Reshaping a minibinder against a Sphingomonas DUF6916 protein

The starting design is a 64-residue helical minibinder that rests its first two helices on the beta strands of its target, a DUF6916 domain-containing protein from Sphingomonas. All structures and binding effects here come from computer modelling, with nothing measured at the bench.

Target sequence: MTMADDMLVCENFERHIGTIFVLTDEAGQVADLALTEVTALSASSGAERRAQFSVLFKSSEATIRPQAIYSLSHAEMGDMALFLVPVAQDKSGVSYEACFG

Starting design: SREREEREAQVRIILNAIQVAKDSGNRKKLKAALEYLKEHIKELKPYISEEDFKEFIELVKKYQ

Co-folded model of the target and the binder:
């Protein structure tokens, strides 16, 4: 079952900016990721690529998690698996990006 | 099986990540996705089509 494909669209993430997605790693440890940004990606062909977008998640953890596929859960959007890449770090935590196409 | 479904899902996710990075021209993310697949290739190769595997190898040579 492709449980999350219909829900993983730009507009659904946009409705949930500021909310928490709970990451569970392979060891079963959990971390809260705040959805901070949703960005539509430009593509060379335009309309066919307007569904491409990226999202940023912010963790307050001190350590940077490696790029990997992580399990995430959200109260409204349900369970999903996303390839997250760490893209920034500051005093408040680490930002991760997932891209969709 | 649960293992097969999980491995097939992981392949779909990482191949899509590679494709999106290619289409957007984002070399840093492309290298990150290729590195992840390289690290997990032993477990995932049985679930990757020969066509996709050939493309993966070509991308690794080009960008690594």
């Amino acid at each position: 079952m492709t449980m999350a494909d219909d829900m993983l669209v730009c507009e659904n993430f946009e409705r949930h900016i500021g909310t928490i997605f709970v990451l569970t790693d392979e060891a079963g440890q959990v971390a809260d990721l705040a959805l901070t940004e949703v960005t539509a990606l430009s593509a060379s062909s335009g309309a066919e690529r307007r569904a491409q977008f990226s999202v940023l998640f912010k963790s307050s953890e001190a350590t940077i998690r490696p790029q990997a596929i992580y399990s995430l859960s959200h109260a409204e959007m349900g369970d999903m698996a996303l390839f997250l890449v760490p893209v920034a770090q500051d005093k408040s935590g680490v930002s991760y990006e997932a891209c969709f196409g | 099986s649960r293992e097969r479904e999980e491995r097939e899902a992981q392949v779909r996710i990482i191949l899509n990540a590679i494709q999106v990075a290619k289409d957007s021209g984002n070399r840093k993310k492309l290298k990150a996705a290729l590195e992840y697949l390289k690290e997990h290739i032993k477990e995932l190769k049985p679930y990757i089509s020969e066509e996709d595997f050939k493309e993966f190898i070509e991308l690794v040579k080009k960008y690594q």

On binder helix 1, Gln10, Ile13, Ile14 and Ala17 cover a hydrophobic patch made of target Ile69, Ala81 and Phe83, while Val20 meets target Cys99. On helix 2, Ala32, Ala33 and Tyr36 sit on and around the same patch. Binder Lys29 adds a salt bridge to target Glu97, and binder Glu35 a hydrogen bond to target Gln67. Each mutant is built from and compared with the current lead, initially this design.

The first mutant combines I14V and E35N, changing the residues that touch target Phe83 and Gln67. It is classed as affinity-reducing in the prediction and is set aside. Neither Val14 nor Asn35 keeps a steady contact. Both are shorter than the originals and probably fall short of their partners, though their separate costs are unknown.

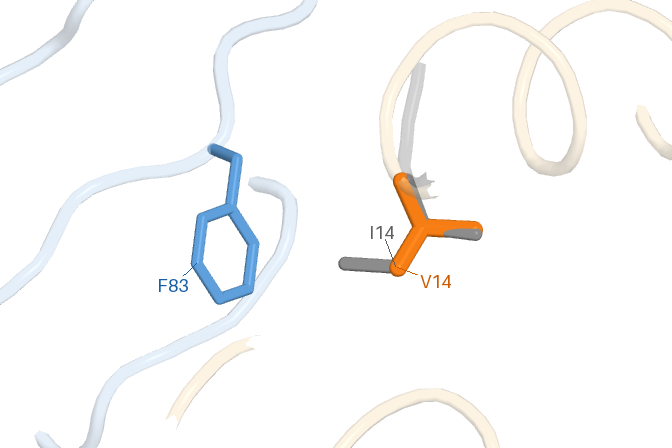
Binder replacement I14V beside target Phe83, with the old side chain in gray, the new one in orange and the target residue in blue. Each close-up shows one of several predicted models, with close polar atoms joined by dashes; a bond that most other predictions lack is treated as absent in the text.

Next it is A32M that is tested, enlarging a helix 2 alanine that lies against target Gln67 and Val85. Modelled binding holds, and the lead is unchanged. Met32 keeps both partners and adds a backbone hydrogen bond with Gln67, but binder Lys29 and Ala33 lose packing. The gains and losses may cancel.

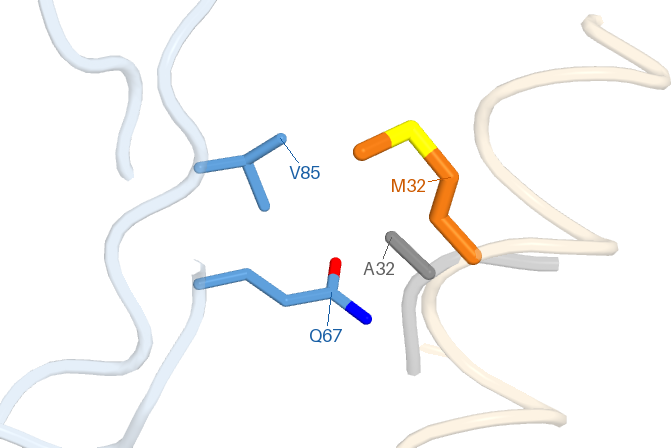
A32M with target Gln67 and Val85.

E35Y puts a tyrosine in place of the glutamate that hydrogen-bonds to target Gln67. Predicted affinity goes down. Tyr35 finds no lasting partner, and binder Lys29 stops packing against target Glu97. A flexible carboxylate is probably better placed than a stiff ring to accept a hydrogen bond from the glutamine's amide.

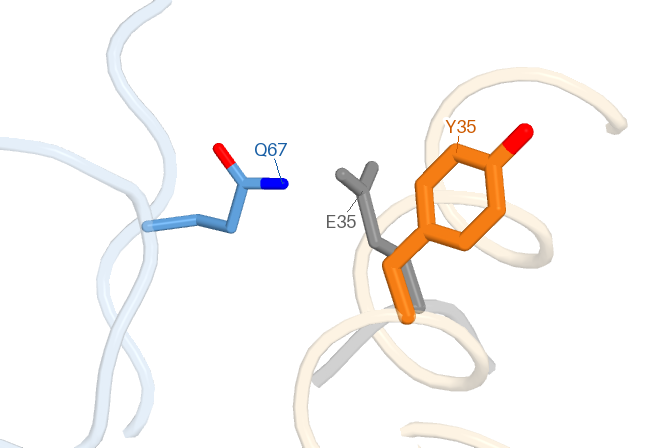
E35Y with target Gln67.

I13W alters the helix 1 residue nestled among target Ile69, Ala81 and Phe83. The prediction classes it as strongly affinity-reducing. The binder can no longer be placed reliably on the target, which suggests that tryptophan's double ring is too big for the space isoleucine fills.

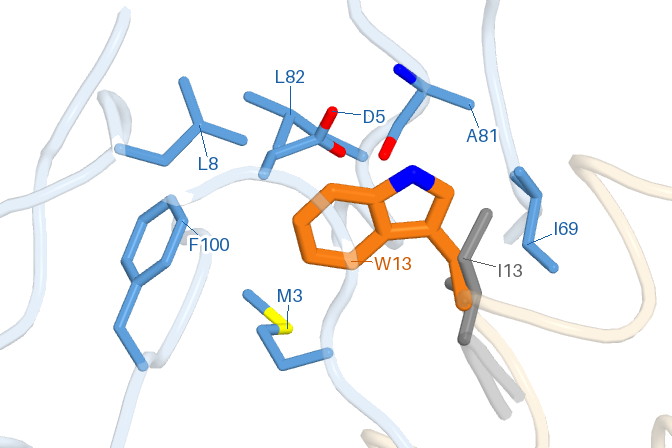
I13W with nearby target residues, including Leu8, Ile69, Ala81 and Phe100.

D23Q and A33W come together. Binder Asp23 only grazes target Gln52, while Ala33 faces target Phe83. The computed consequence is much worse binding, with no dependable bound arrangement. A tryptophan wedged into an alanine's space is the likelier cause, but the pair cannot be separated here.

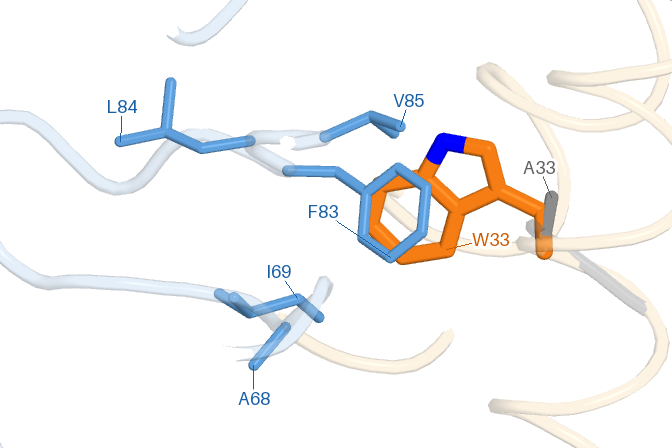
A33W laid onto the earlier design's pose, near target Ile69, Phe83 and Val85.

Q10E and N16S both lie on helix 1, where Gln10 leans on target Ile69 and Asn16 brushes target Cys99 and Gly101. Predicted affinity for this mutant falls. Glu10 still meets Ile69, Ser16 skims Gly101, and binder Val20 gains a contact with target Gln52. These contacts do not explain the loss, though a new charge beside a hydrophobic residue may be costly.

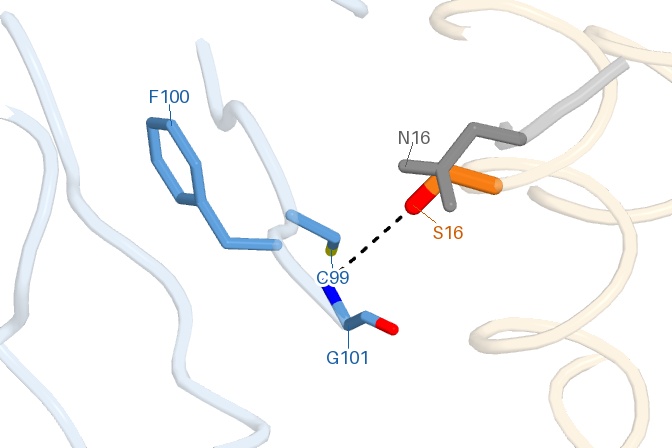
N16S with target Cys99, Phe100 and Gly101.

Q10L changes only the glutamine resting on target Ile69. Its computed classification is strongly affinity-reducing. Leu10 still touches Ile69, and pairing two hydrophobic side chains looks sensible, so the contacts offer no explanation. Gln10 stays.

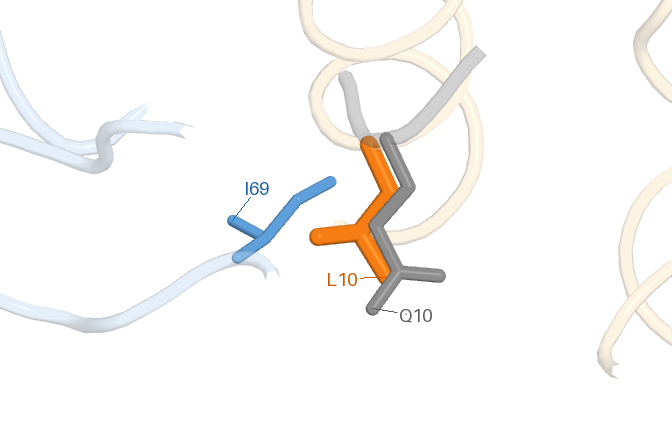
Q10L with target Ile69.

With Y36I, it is the helix 2 ring spanning target Ala68, Ile69 and Phe83 that is exchanged. Modelled binding worsens sharply, and the binder's position becomes uncertain. Isoleucine is hydrophobic, but its short, branched shape probably cannot cover this surface as a broad, flat ring does.

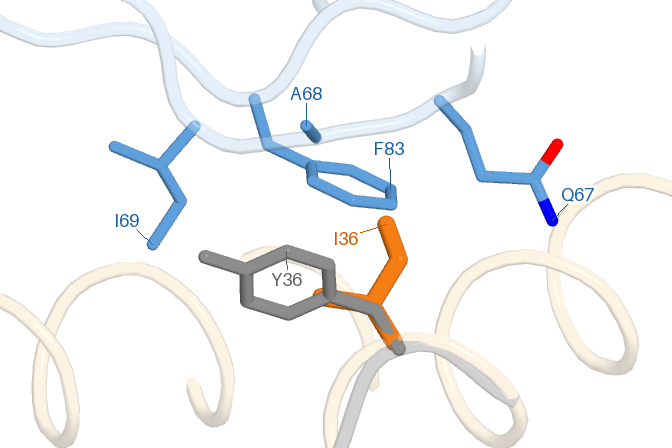
Y36I laid onto the earlier design's pose, with target Gln67, Ala68, Ile69 and Phe83.

V20P and Y36F change the valine touching target Cys99 and that same tyrosine. Predicted affinity drops steeply. Phe36 retains the tyrosine's partners, Pro20 lies against target Gln52, Phe100 and Gly101, and binder Ala17 and Ala33 come off target Phe83. Proline lacks the backbone hydrogen that a helix uses for bonding, so it may distort helix 1, although losing the tyrosine's hydroxyl could also contribute.

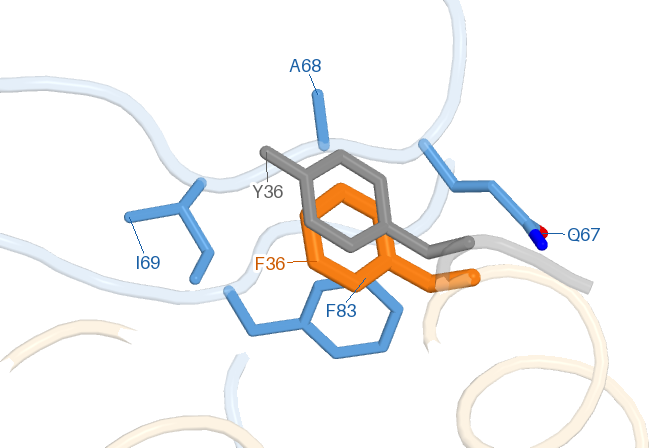
Y36F with target Gln67, Ala68, Ile69 and Phe83.

A33V adds two methyl groups to the alanine facing target Phe83. The modelled verdict is affinity-reducing. Val33 still touches the ring, but binder Ile14 and Ala17 lose it, with Ile14 shifting to target Ile69. Even modest bulk here seems to prop helix 1 away from Phe83, which fits the earlier result with tryptophan.

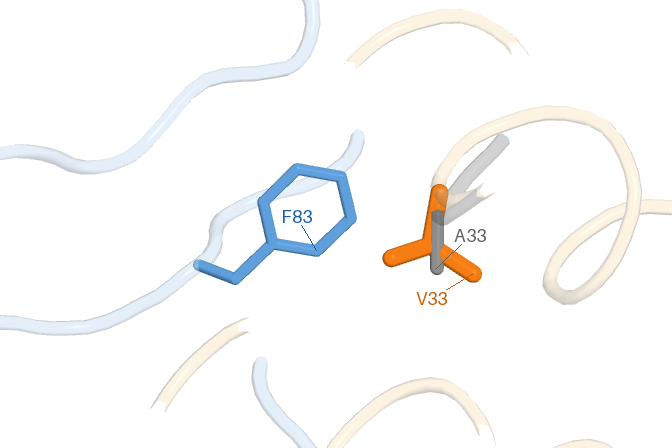
A33V with target Phe83.

Now it is Y36W with Q64L, replacing the ring over target Ala68, Ile69 and Phe83 and the binder's terminal glutamine, which has no stable contact. Predicted binding improves, and this mutant becomes the current lead, carrying both replacements forward. Trp36 has the same partners as tyrosine, while Leu64 remains unengaged. Fuller coverage by the larger ring is the plausible reason, though neither replacement is tested alone.

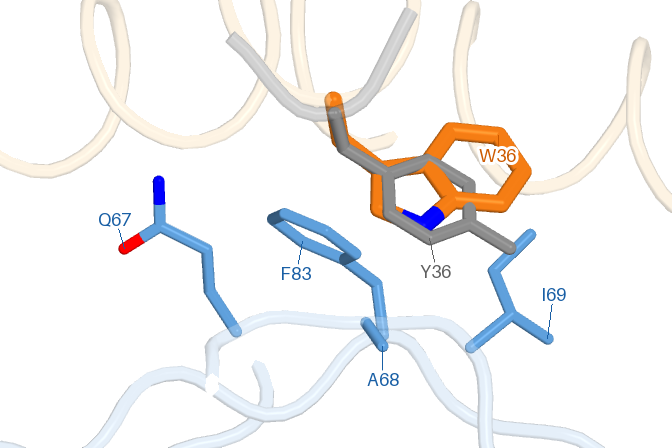
Y36W with target Gln67, Ala68, Ile69 and Phe83.

I14Y and E35M revisit the binder's contacts with target Phe83 and Gln67. Expected affinity goes far down, and no trustworthy placement emerges. Tyrosine may crowd Phe83, and methionine is a poor substitute for a hydrogen-bonding carboxylate. Either or both could be responsible.

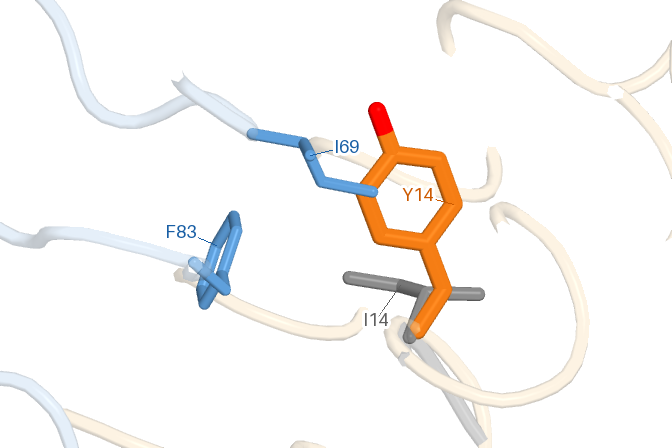
I14Y laid onto the earlier design's pose, with target Ile69 and Phe83.

S24E and W36F alter a helix 1 serine that lightly touches target Ser42, Ser44 and Gln52, and the tryptophan on the hydrophobic patch. The mutant is predicted to be affinity-reducing. Glu24 makes a backbone hydrogen bond with Ser44, and Phe36 still meets target Ala68, Ile69 and Phe83. The smaller ring probably buries less surface, though the added charge may matter too.

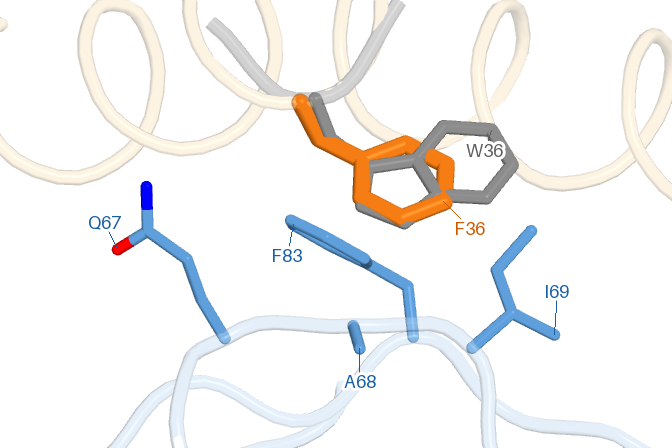
W36F with target Gln67, Ala68, Ile69 and Phe83.

Attention moves to I57L, at a helix 3 position with no regular contact with the target. Computed binding holds, and the lead keeps Ile57. Leu57 is equally uninvolved, as one might expect from swapping similar side chains outside the interface.

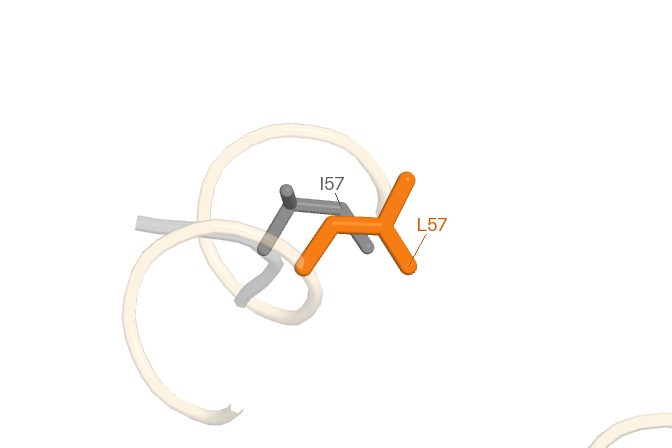
I57L, with no target residue close enough to be drawn.

V20I and D23Y are both on helix 1. In the current lead, Val20 rests on target Phe100, and Asp23 hydrogen-bonds with target Ser44 and Gln52 and forms a salt bridge with target Arg49. Predicted affinity stays about the same, and neither is adopted. Ile20 reaches target Cys99, Phe100 and Gly101, while Tyr23 loses the whole polar network. Extra packing may offset that loss, or the network may be worth less than it looks.

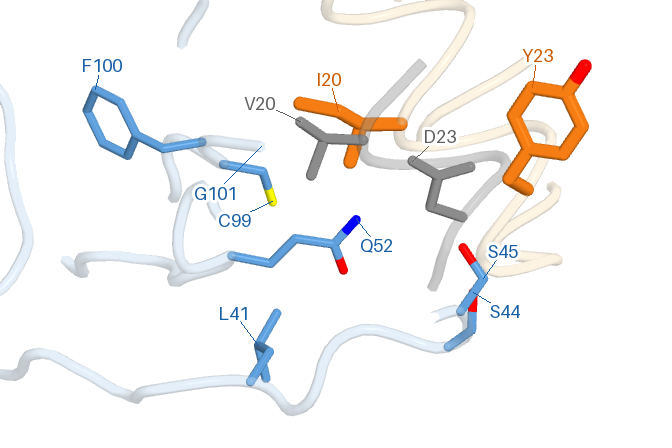
D23Y and V20I with target residues including Ser44, Gln52, Cys99 and Phe100.

S24N and W36M again change the serine near target Ser44 and the tryptophan covering target Ala68, Ile69 and Phe83. The prediction puts this mutant in the strongly affinity-reducing class, with no well-defined docking. Asn24 may contribute, but the result echoes Y36I and suggests that position 36 needs an aromatic ring.

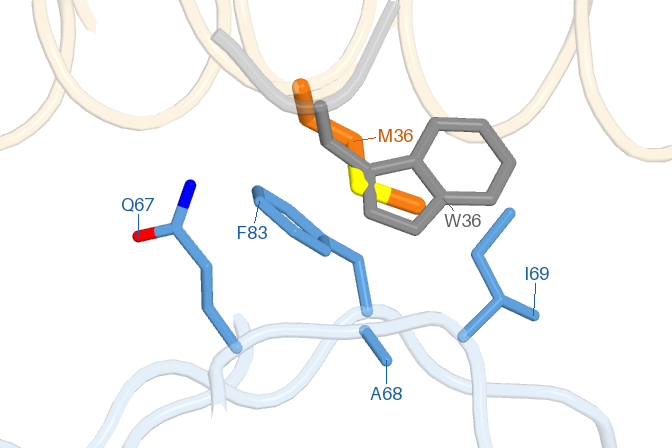
W36M with target Gln67, Ala68, Ile69 and Phe83.

In K29V, it is the helix 2 lysine salt-bridged to target Glu97 that gives way. Modelled binding improves, and K29V joins Y36W and Q64L in the current lead. Val29 nestles against target Val85, Glu97 and Cys99. Binder Asn16 now meets target Phe100 and hydrogen-bonds to the backbone of target Gly101, and binder Ser24 reaches target Leu41. A compact hydrophobic side chain probably lets the surfaces settle closer, outweighing a salt bridge that has to compete with water.

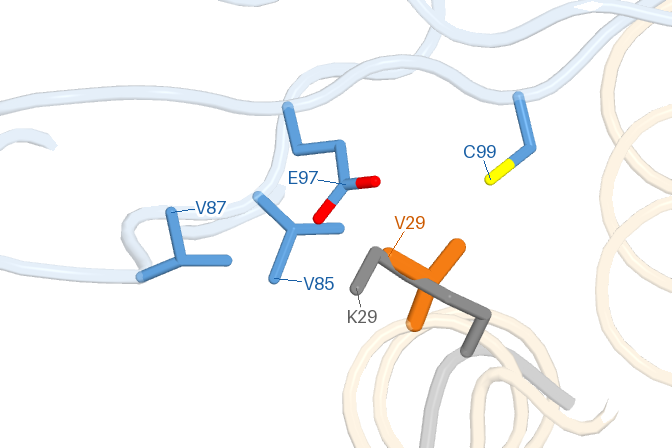
K29V with target Val85, Val87, Glu97 and Cys99.

A32H replaces an alanine that now touches target Gln67, Phe83 and Val85. It is computed to be affinity-reducing. His32 hydrogen-bonds with Gln67 but gives up Phe83. Binder Val29 also loses target Cys99, and binder Asn16 loses its new contacts, although there is fresh packing elsewhere. The rigid ring may shift the binder in a way that flexible methionine, tolerated in the starting design, does not.

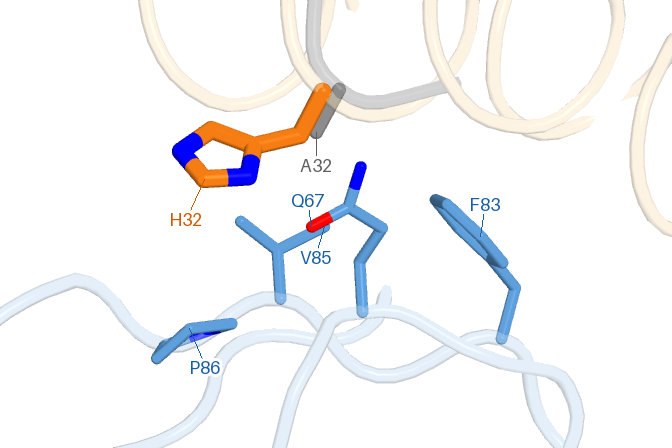
A32H with target Gln67, Phe83, Val85 and Pro86.

N16A and A17V change neighbours on helix 1, the asparagine engaging target Phe100 and Gly101 and the alanine on target Phe83. Predicted binding holds, so the lead stands. Ala16 has no persistent contact, while Val17 stays on Phe83. Either the asparagine's contacts contribute little or the larger valine makes up for them.

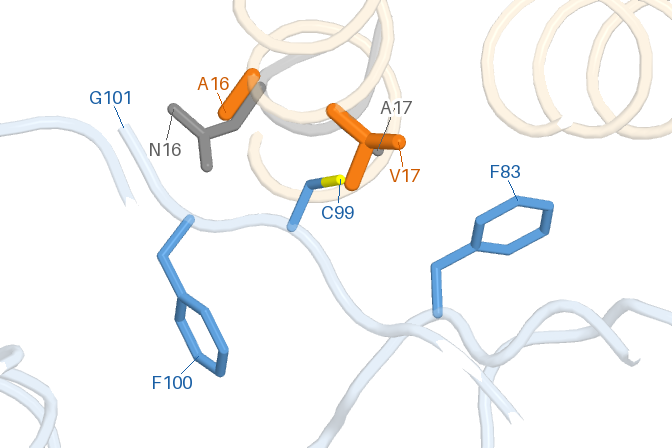
A17V and N16A with target Phe83, Cys99, Phe100 and Gly101.

The best design overall carries K29V, Y36W and Q64L. It is predicted to bind far better than the starting design, and its interface is modelled with confidence.

Final design: SREREEREAQVRIILNAIQVAKDSGNRKVLKAALEWLKEHIKELKPYISEEDFKEFIELVKKYL

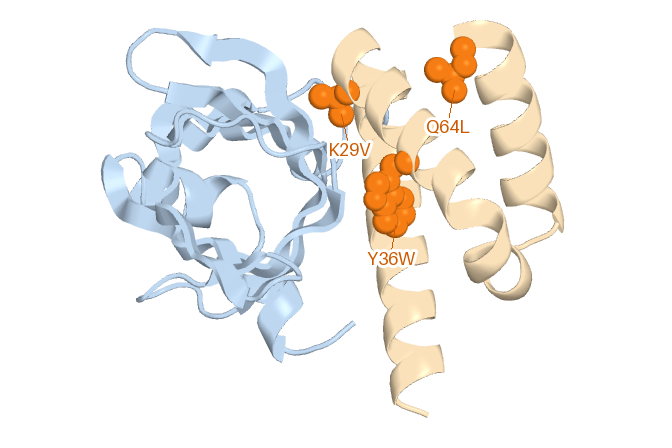
The whole final complex, with the target in pale blue, the binder in pale orange and side chains that differ from the start as orange spheres.

Against this target, the predictions favor close hydrophobic coverage of the strands around its Ile69 and Phe83. Binder position 36 does best with a large aromatic ring: tryptophan is in the best design, tyrosine serves, and mutants with isoleucine or methionine fare very badly. Position 29 favors compact, hydrophobic valine against target Val85 and Cys99, even at the price of a salt bridge.

Around these anchors, fit appears to count for more than size. The predictions favor keeping isoleucine at binder positions 13 and 14, and alanine at 33, close against target Phe83. Alanine is also enough at binder position 32. Two polar binder residues look worth retaining: Glu35, for its hydrogen bond to target Gln67, and Gln10, for reasons the contacts leave open. Binder positions 16, 17, 20 and 23 tolerate some paired changes.

The predictions argue against large rings at binder positions 13 and 33 and, less certainly, at 14, and they cast suspicion on proline within helix 1. They also give little reward for added hydrogen bonds that come at the expense of snug packing on the target's strands.